# Reading a nanobody interface on a bacterial RNA-binding protein

Let's begin with a tyrosine, the lone aromatic residue in a mostly helical patch of aliphatic side chains and glutamates. It belongs to our target, a bacterial RNA-binding protein, against which we rank a series of nanobody variants.

Here is the target: MSKRHKDHQKIGDVLASFVQNSKLEKGLDNVRVERAWRECMGNGVQNYTNSLKLHNRTLYVSLSSSVLRQELSYGKDKIIAIINEELGKELVAKLILR

And here is the starting binder: EVQLVESGGGLVQAGGSLRLSCAASGFVPMILETDWYRQAPGKQRVVVASIRRGGRTTYSNSVKGRFTISRDNAKNTVYLQMNSLKPEDTAVYYCAADALPVLSWEEILYWGQGTQVTVSS

A model of the two together, with the target as the first chain:
């Protein structure tokens, strides 16, 4: 969707295109964030990462080690900065470790 | 602890090519930047190429257009493709990684042992 333009597109067509592009973009963002985590955080952290989910700019990470969860909690802001730099855009605003 | 191991060095004729590898093994931390340095006999160690988290690359003027740095994050390996080699490129090549270990949250610079590249005329 390059721009909203009343003269060249019906409102219904614009809304349908916007919804589809939003769903595709969110799907790609989830894949990119999962890849960024696995590639950025090192093999030690990766080995203990069960799952990831990006929702409403919050990255939820499930970890199998309570010790690692606690250690990562001290560096949440640094982790967010590193992940966003790898992504090339500010996709993550908050990190939840569970 | 992380270990950086360079490979791919050797003897090559001028005009030839080599590909160096810098593999990170062990407990690999977050790596923010990986650099290739070289040290020619009797000279100071100087950076020739860098790749940052996010993919941004930089090159020294002496190698720009001939060398290409790249990264395979799945293999924790950074490469230096060296084309159109000249005798002046003869040096020990080192990789260095600026890393952020989660247990300290302080940046630490790690070095490999180096690999010899010799370019004969």
């Amino acid at each position: 969707m390059s721009k909203r333009h009343k003269d060249h597109q019906k409102i219904g067509d614009v809304l349908a295109s916007f919804v589809q592009n939003s769903k595709l973009e969110k799907g790609l963002d989830n894949v990119r964030v999962e890849r960024a985590w696995r590639e950025c955080m090192g093999n030690g952290v990766q080995n203990y990462t069960n799952s990831l989910k990006l929702h409403n700019r919050t990255l939820y990470v499930s970890l199998s080690s309570s010790v690692l969860r606690q250690e990562l909690s001290y560096g949440k802001d640094k982790i967010i900065a590193i992940i966003n730099e790898e992504l090339g855009k500010e996709l993550v605003a908050k990190l939840i470790l569970r | 602890e992380v270990q950086l191991v360079e490979s791919g060095g050797g003897l090559v004729q001028a005009g030839g090519s080599l590909r160096l590898s810098c593999a990170a093994s062990g407990f690999v931390p977050m790596i923010l930047e990986t650099d290739w340095y070289r040290q020619a006999p009797g000279k100071q160690r100087v950076v020739v190429a860098s790749i940052r988290r996010g993919g941004r690359t930089t090159y020294s003027n002496s190698v720009k257009g001939r060398f290409t740095i790249s990264r395979d994050n799945a293999k924790n390996t950074v490469y230096l493709q060296m084309n159109s080699l000249k005798p002046e490129d003869t040096a020990v090549y080192y990789c260095a990684a600026d890393a952020l270990p989660v247990l300290s949250w302080e940046e630490i610079l790690y070095w490999g042992q180096g690999t010899q590249v010799t370019v004969s005329s």

Every complex we discuss is a computed model, and every outcome a prediction rather than a measurement. Nanobody numbering simply runs along the chain. Each trial mutates the best design so far, which we call the baseline.

## Trial 1: M30->Y + G54->R

We put an aromatic ring in the binder's CDR1 loop and a positive charge in CDR2. The starting design has no reliable pose, so the old contacts are unknown.

Given these mutations, the binder is predicted to bind worse. Its placement remains uncertain, leaving no contacts to explain why, and we keep the start.

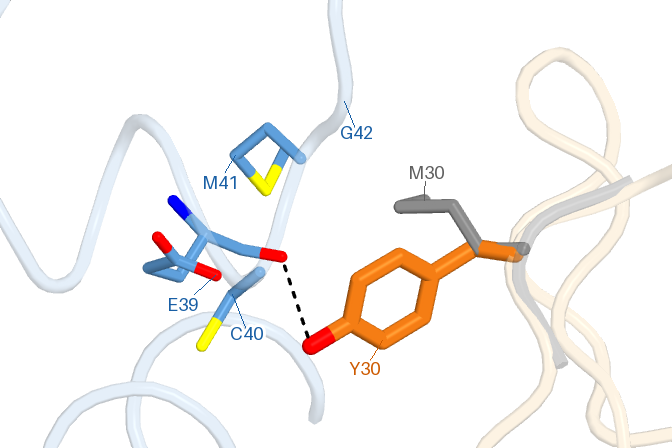
M30->Y near target C40 and M41, with the old binder laid onto the new pose: old side chain gray, new one orange, target residues blue. Throughout, dashed lines are the polar contacts of just the one model drawn; the text counts only contacts that most of the models share.

## Trial 2: M30->I + R52->K

Still without contacts to consult, we trade methionine for branched isoleucine in CDR1, and arginine for lysine in CDR2.

In this variant, the predicted hold is stronger. Binder I30 nestles against target M41 and I82, while K52 finds no lasting partner. Hydrophobic packing is a plausible cause, but the mutations come together. We carry both forward.

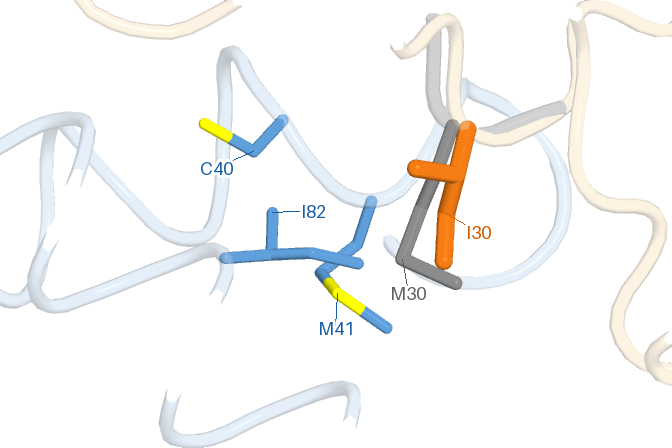
M30->I beside target C40, M41 and I82.

## Trial 3: V28->R + R53->G

In CDR1, binder V28 rests against target N43 and hydrogen-bonds to it, backbone to backbone. In CDR2, R53 touches target C40 and forms a salt bridge with E86.

On predicted binding, the advantage goes heavily to the baseline. The variant cannot be placed reliably, and this pair alone cannot tell us which mutation is responsible.

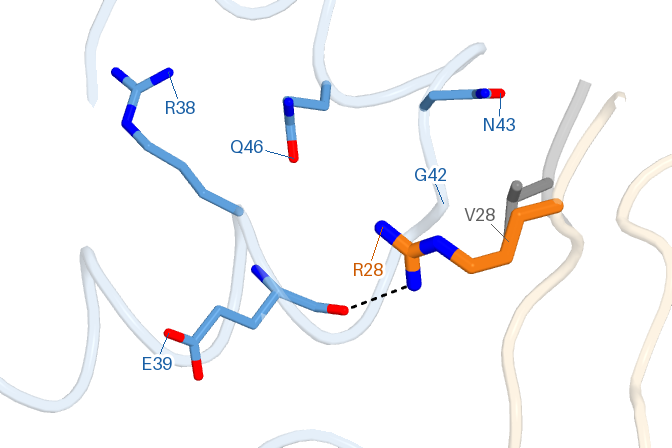
V28->R near target E39, G42 and N43.

## Trial 4: L32->R

Binder L32, in CDR1, leans on target I82. Suppose we make it arginine.

The binder is then expected to bind far worse. No dependable pose emerges; presumably a charged group is a poor partner for that hydrocarbon side chain.

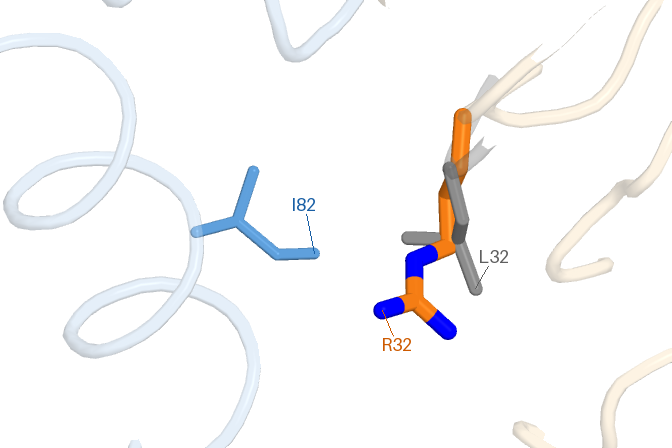
L32->R beside target I82.

## Trial 5: L32->W + R56->P

Now we offer target I82 a tryptophan in place of leucine. Proline also replaces CDR2's R56, which pairs with target E85.

The modelled hold is much weaker, and the pose is unresolved. The ring may be too bulky, while proline removes a charge and constrains the backbone. Either could be costly.

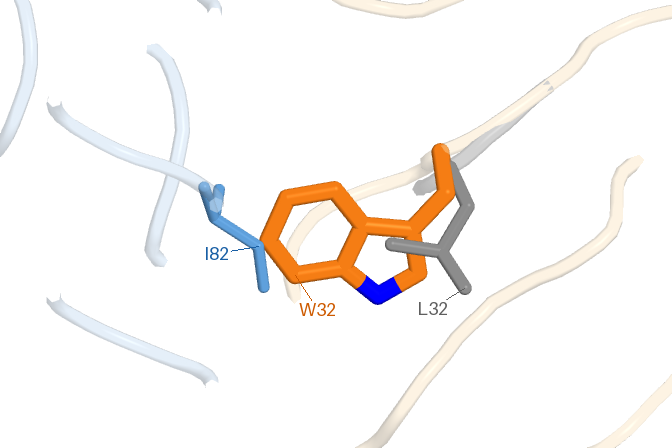
L32->W beside target I82, with the variant laid onto the earlier design's pose.

## Trial 6: R53->G

Here we remove only the binder's R53 side chain, which contacts target C40 and pairs with E86.

Against the baseline, the variant has the predicted binding advantage, and we keep it. Glycine merely grazes target E85 and E86, so contacts don't explain the gain; perhaps the loop bends more comfortably. Looking back, this points to V28->R as the trouble in trial 3.

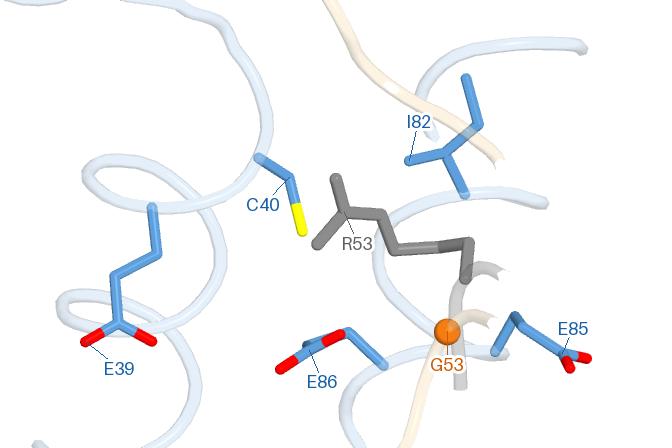
R53->G near target C40, E85 and E86.

## Trial 7: V28->N

Binder V28 hydrogen-bonds to target N43 through its backbone. What happens with a polar side chain there?

With asparagine, the binder is predicted to bind far worse, and we get no trustworthy pose. Valine branches close to the backbone, which may hold the chain in shape for those bonds.

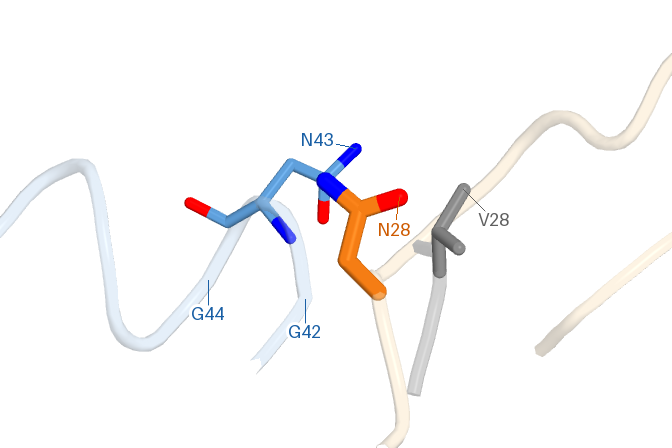
V28->N near target G42, N43 and G44, with the variant laid onto the earlier design's pose.

## Trial 8: I30->V

Next we trim one carbon from binder I30, which sits against target M41 and I82.

The predicted grip is far weaker, with no settled placement. Valine may fall short of that patch. Since the longer methionine also comes without a clear pose, shape probably matters alongside reach.

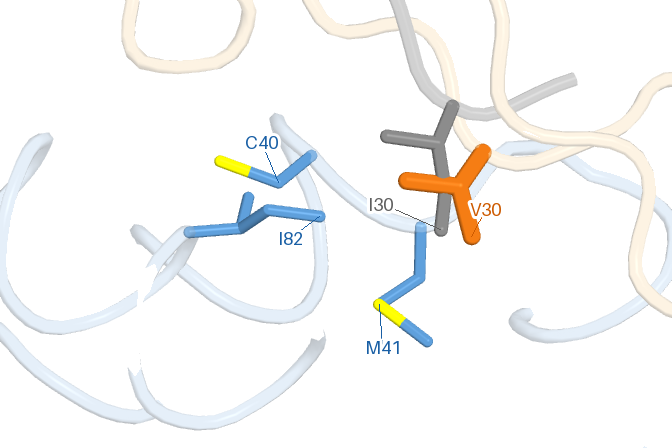
I30->V beside target C40, M41 and I82.

## Trial 9: V28->G

We strip the side chain from binder V28, leaving the backbone atoms that bond to target N43.

The computed binding comparison strongly favors the baseline. The variant's position is uncertain, but glycine plausibly gives up both valine's packing and its restraint on the loop.

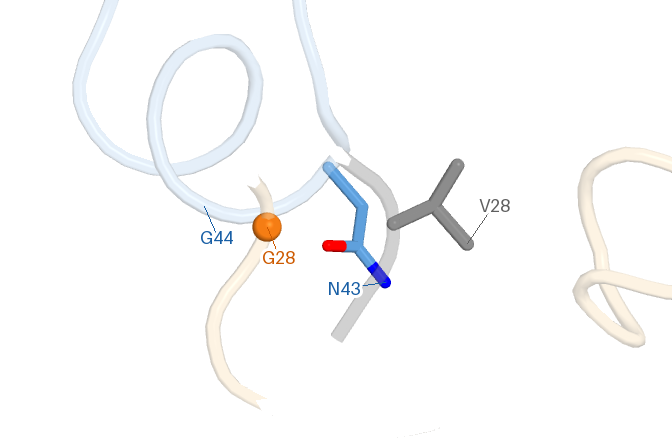
V28->G beside target N43 and G44.

## Trial 10: K52->R

Binder K52 has no consistent target contact. We return it to arginine, keeping the charge.

With this mutation, the binder is expected to bind better, giving us a new baseline. R52 forms a salt bridge with target E85, probably helped by its longer reach and broad charged tip. That suggests I30 drives the gain in trial 2.

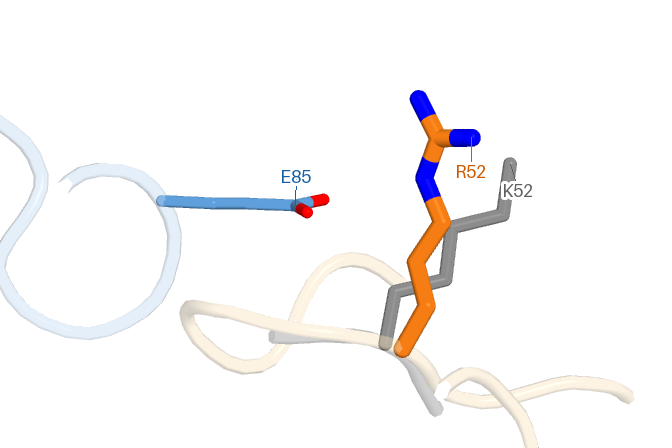
K52->R beside target E85.

## Trial 11: G54->N

In CDR2, the backbone of binder G54 hydrogen-bonds to target E86. We substitute asparagine.

The variant's expected hold is much weaker, and its pose is unclear. This turn may need glycine's small size or backbone freedom.

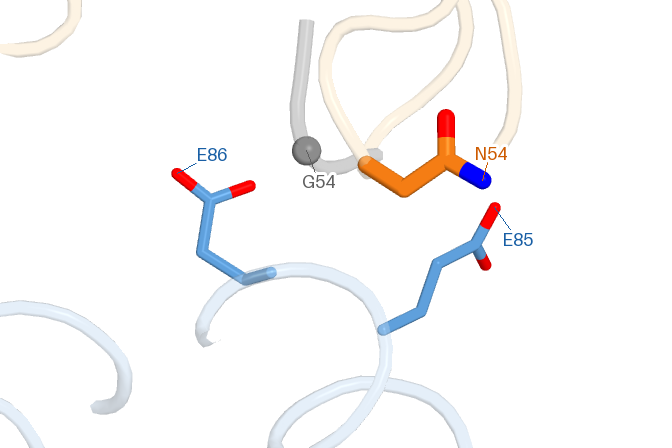
G54->N near target E85 and E86, with the variant laid onto the earlier design's pose.

## Trial 12: G54->D

Take the same glycine, bonded to target E86, and try aspartate.

The baseline leads by a wide margin in predicted binding. We have no firm pose to inspect. Repulsion from target E85 and E86 could contribute, but neutral asparagine also loses, so giving up glycine seems the common problem.

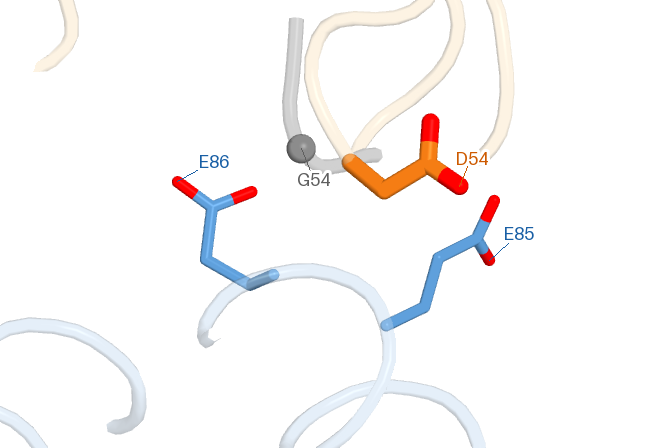
G54->D near target E85 and E86, with the variant laid onto the earlier design's pose.

## Trial 13: L103->S

Over in CDR3, binder L103 lies against target E71. We swap it for a small, polar serine.

So changed, the binder is predicted to bind better, and we adopt the mutation. Serine only brushes target E71, while binder W105 gains contact with Y74, our opening tyrosine on the target. Removing greasy bulk beside a charge may let the loop settle.

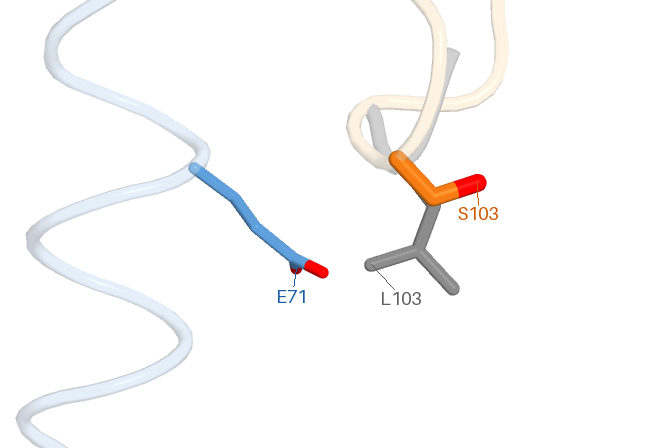
L103->S beside target E71.

## Trial 14: G26->V

Back in CDR1, binder G26 makes a backbone hydrogen bond to target N43. We introduce valine.

The computed hold is far weaker, and no convincing pose appears. A branched residue may resist the backbone angles this bond requires.

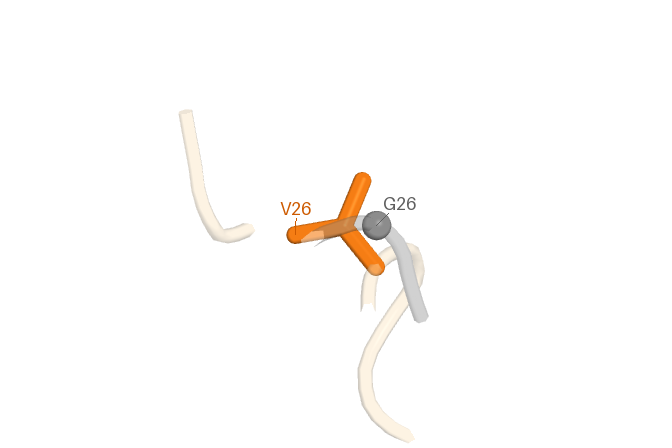
G26->V, with the variant laid onto the earlier design's pose and no target residue close enough to draw.

## Trial 15: V28->H

Now histidine's ring replaces binder V28, the partner of target N43.

Predicted binding favors the baseline by a long way. H28 loses the bonds to target N43 and only skims G44, consistent with valine's compact shape keeping this stretch aligned.

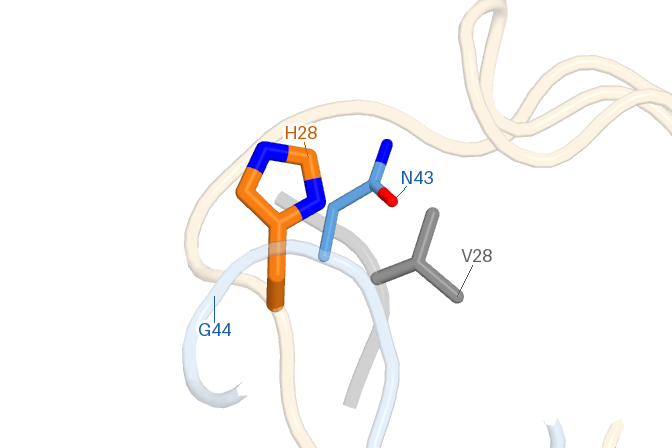
V28->H beside target N43 and G44.

## Trial 16: I30->Y + W105->Y

Binder I30 meets target M41 and I82. CDR3's W105 spreads across target L72, Y74, G75, K78 and I79, and hydrogen-bonds to the backbone of E71.

If both become tyrosine, the binder is expected to bind far worse. The pose becomes doubtful. Tyrosine might crowd the first site or underfill the second; we cannot separate the effects.

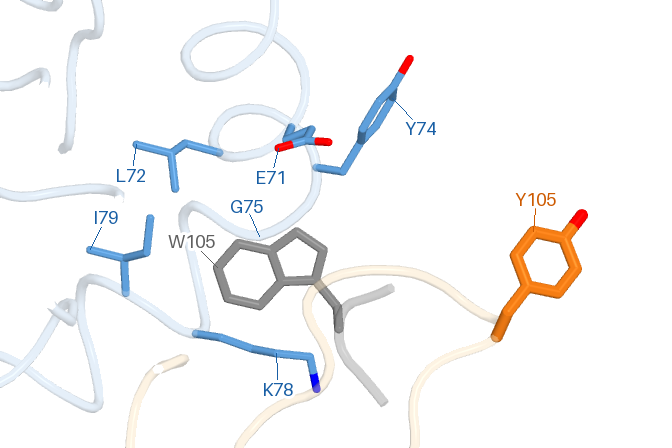
W105->Y among target E71, L72, Y74, G75, K78 and I79, with the variant laid onto the earlier design's pose.

## Trial 17: L32->F

Phenylalanine keeps binder position 32 hydrophobic, where leucine touches target I82.

In this variant, the predicted hold is much weaker. The ring still meets target I82, so that contact alone doesn't explain the loss. Alongside arginine and tryptophan, it suggests a poor fit for anything larger than leucine.

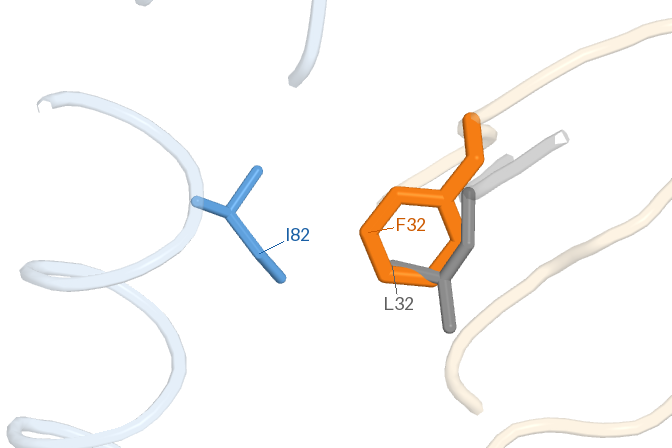
L32->F beside target I82.

## Trial 18: V28->R

We try arginine on its own in place of binder V28, against target N43.

The baseline has a large advantage in modelled binding. R28 lies against target G44 instead. Binder G26 and G54 lose their backbone bonds to the target, and F27 loses its packing.

There are new contacts: binder R71 pairs with target E39, binder V102 touches target E71, and binder W105 makes a backbone bond to target K78. The binder seems to shift into an arrangement that doesn't repay the losses.

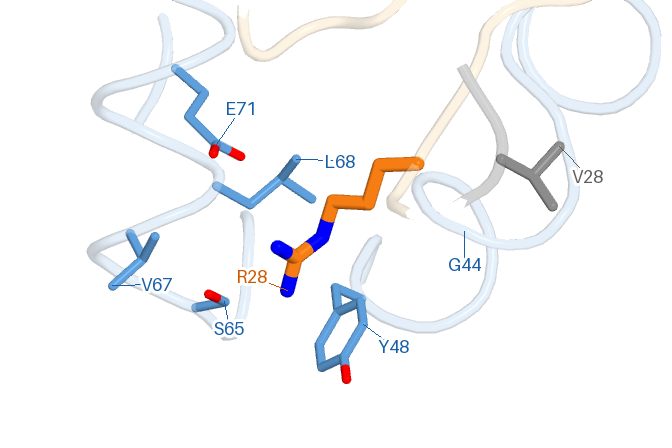
V28->R near target G44, Y48 and L68, with the old binder laid onto the new pose.

## Trial 19: V28->H + G54->S

We change two backbone-bonding residues together: binder V28 at target N43, and binder G54 at target E86.

Given both mutations, the binder is predicted to bind far worse. H28 touches target N43 without valine's hydrogen bonds, while S54 keeps the bond to target E86 and rests against it. Elsewhere, binder G26 loses its bond to target N43, and framework residues R71 and N73 lose, respectively, a salt bridge to target E86 and packing against target E39. Histidine alone is already costly, so serine's share is unknown.

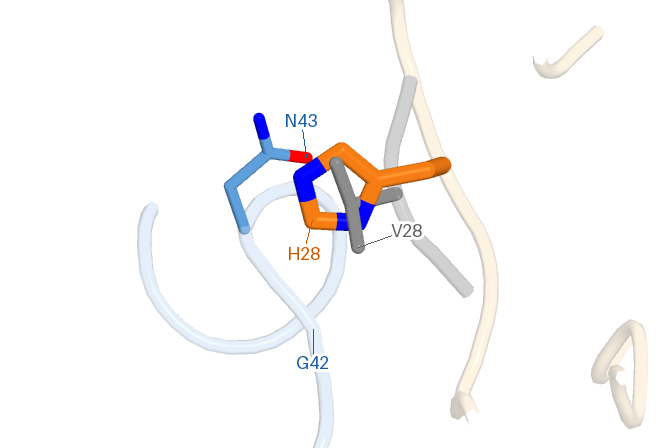
V28->H beside target G42 and N43.

## What this target wants

Our best design carries M30->I + R53->G + L103->S: EVQLVESGGGLVQAGGSLRLSCAASGFVPIILETDWYRQAPGKQRVVVASIRGGGRTTYSNSVKGRFTISRDNAKNTVYLQMNSLKPEDTAVYYCAADALPVSSWEEILYWGQGTQVTVSS

It is predicted to bind far better than the start, with a confidently modelled interface.

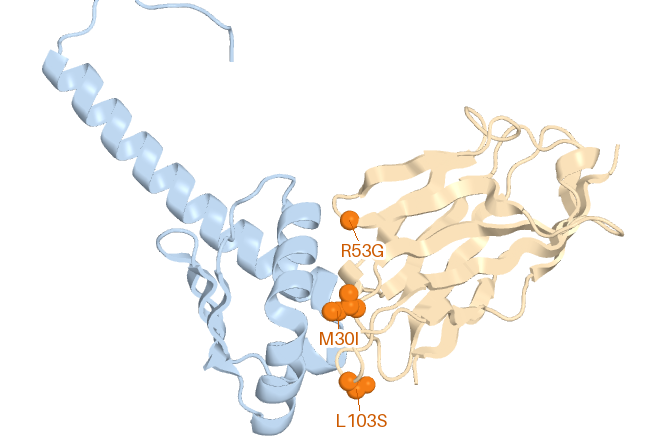
The final complex, target pale blue and binder pale orange, with side chains that differ from the start as orange spheres.

So what do the predictions favor? In CDR1, they favor glycine at 26 and valine at 28, whose backbones bond to target N43, with binder F27 against target G44. They also favor closely sized aliphatic side chains: isoleucine at 30 for target M41 and I82, and leucine at 32 for that same I82.

The target's glutamates take polar partners. Target E85 pairs with binder R52, target E86 with binder R71 and the G54 backbone, and target E39 with binder N73. In CDR3, V102 meets target L72 and W105 covers a broad helical surface, though neither is mutated alone. Small residues are preferred at binder positions 53 and 103.

The predictions warn against replacing binder G26, V28 or G54, shortening I30, or enlarging L32. And as trial 6 shows us, even a salt bridge can be worth giving up.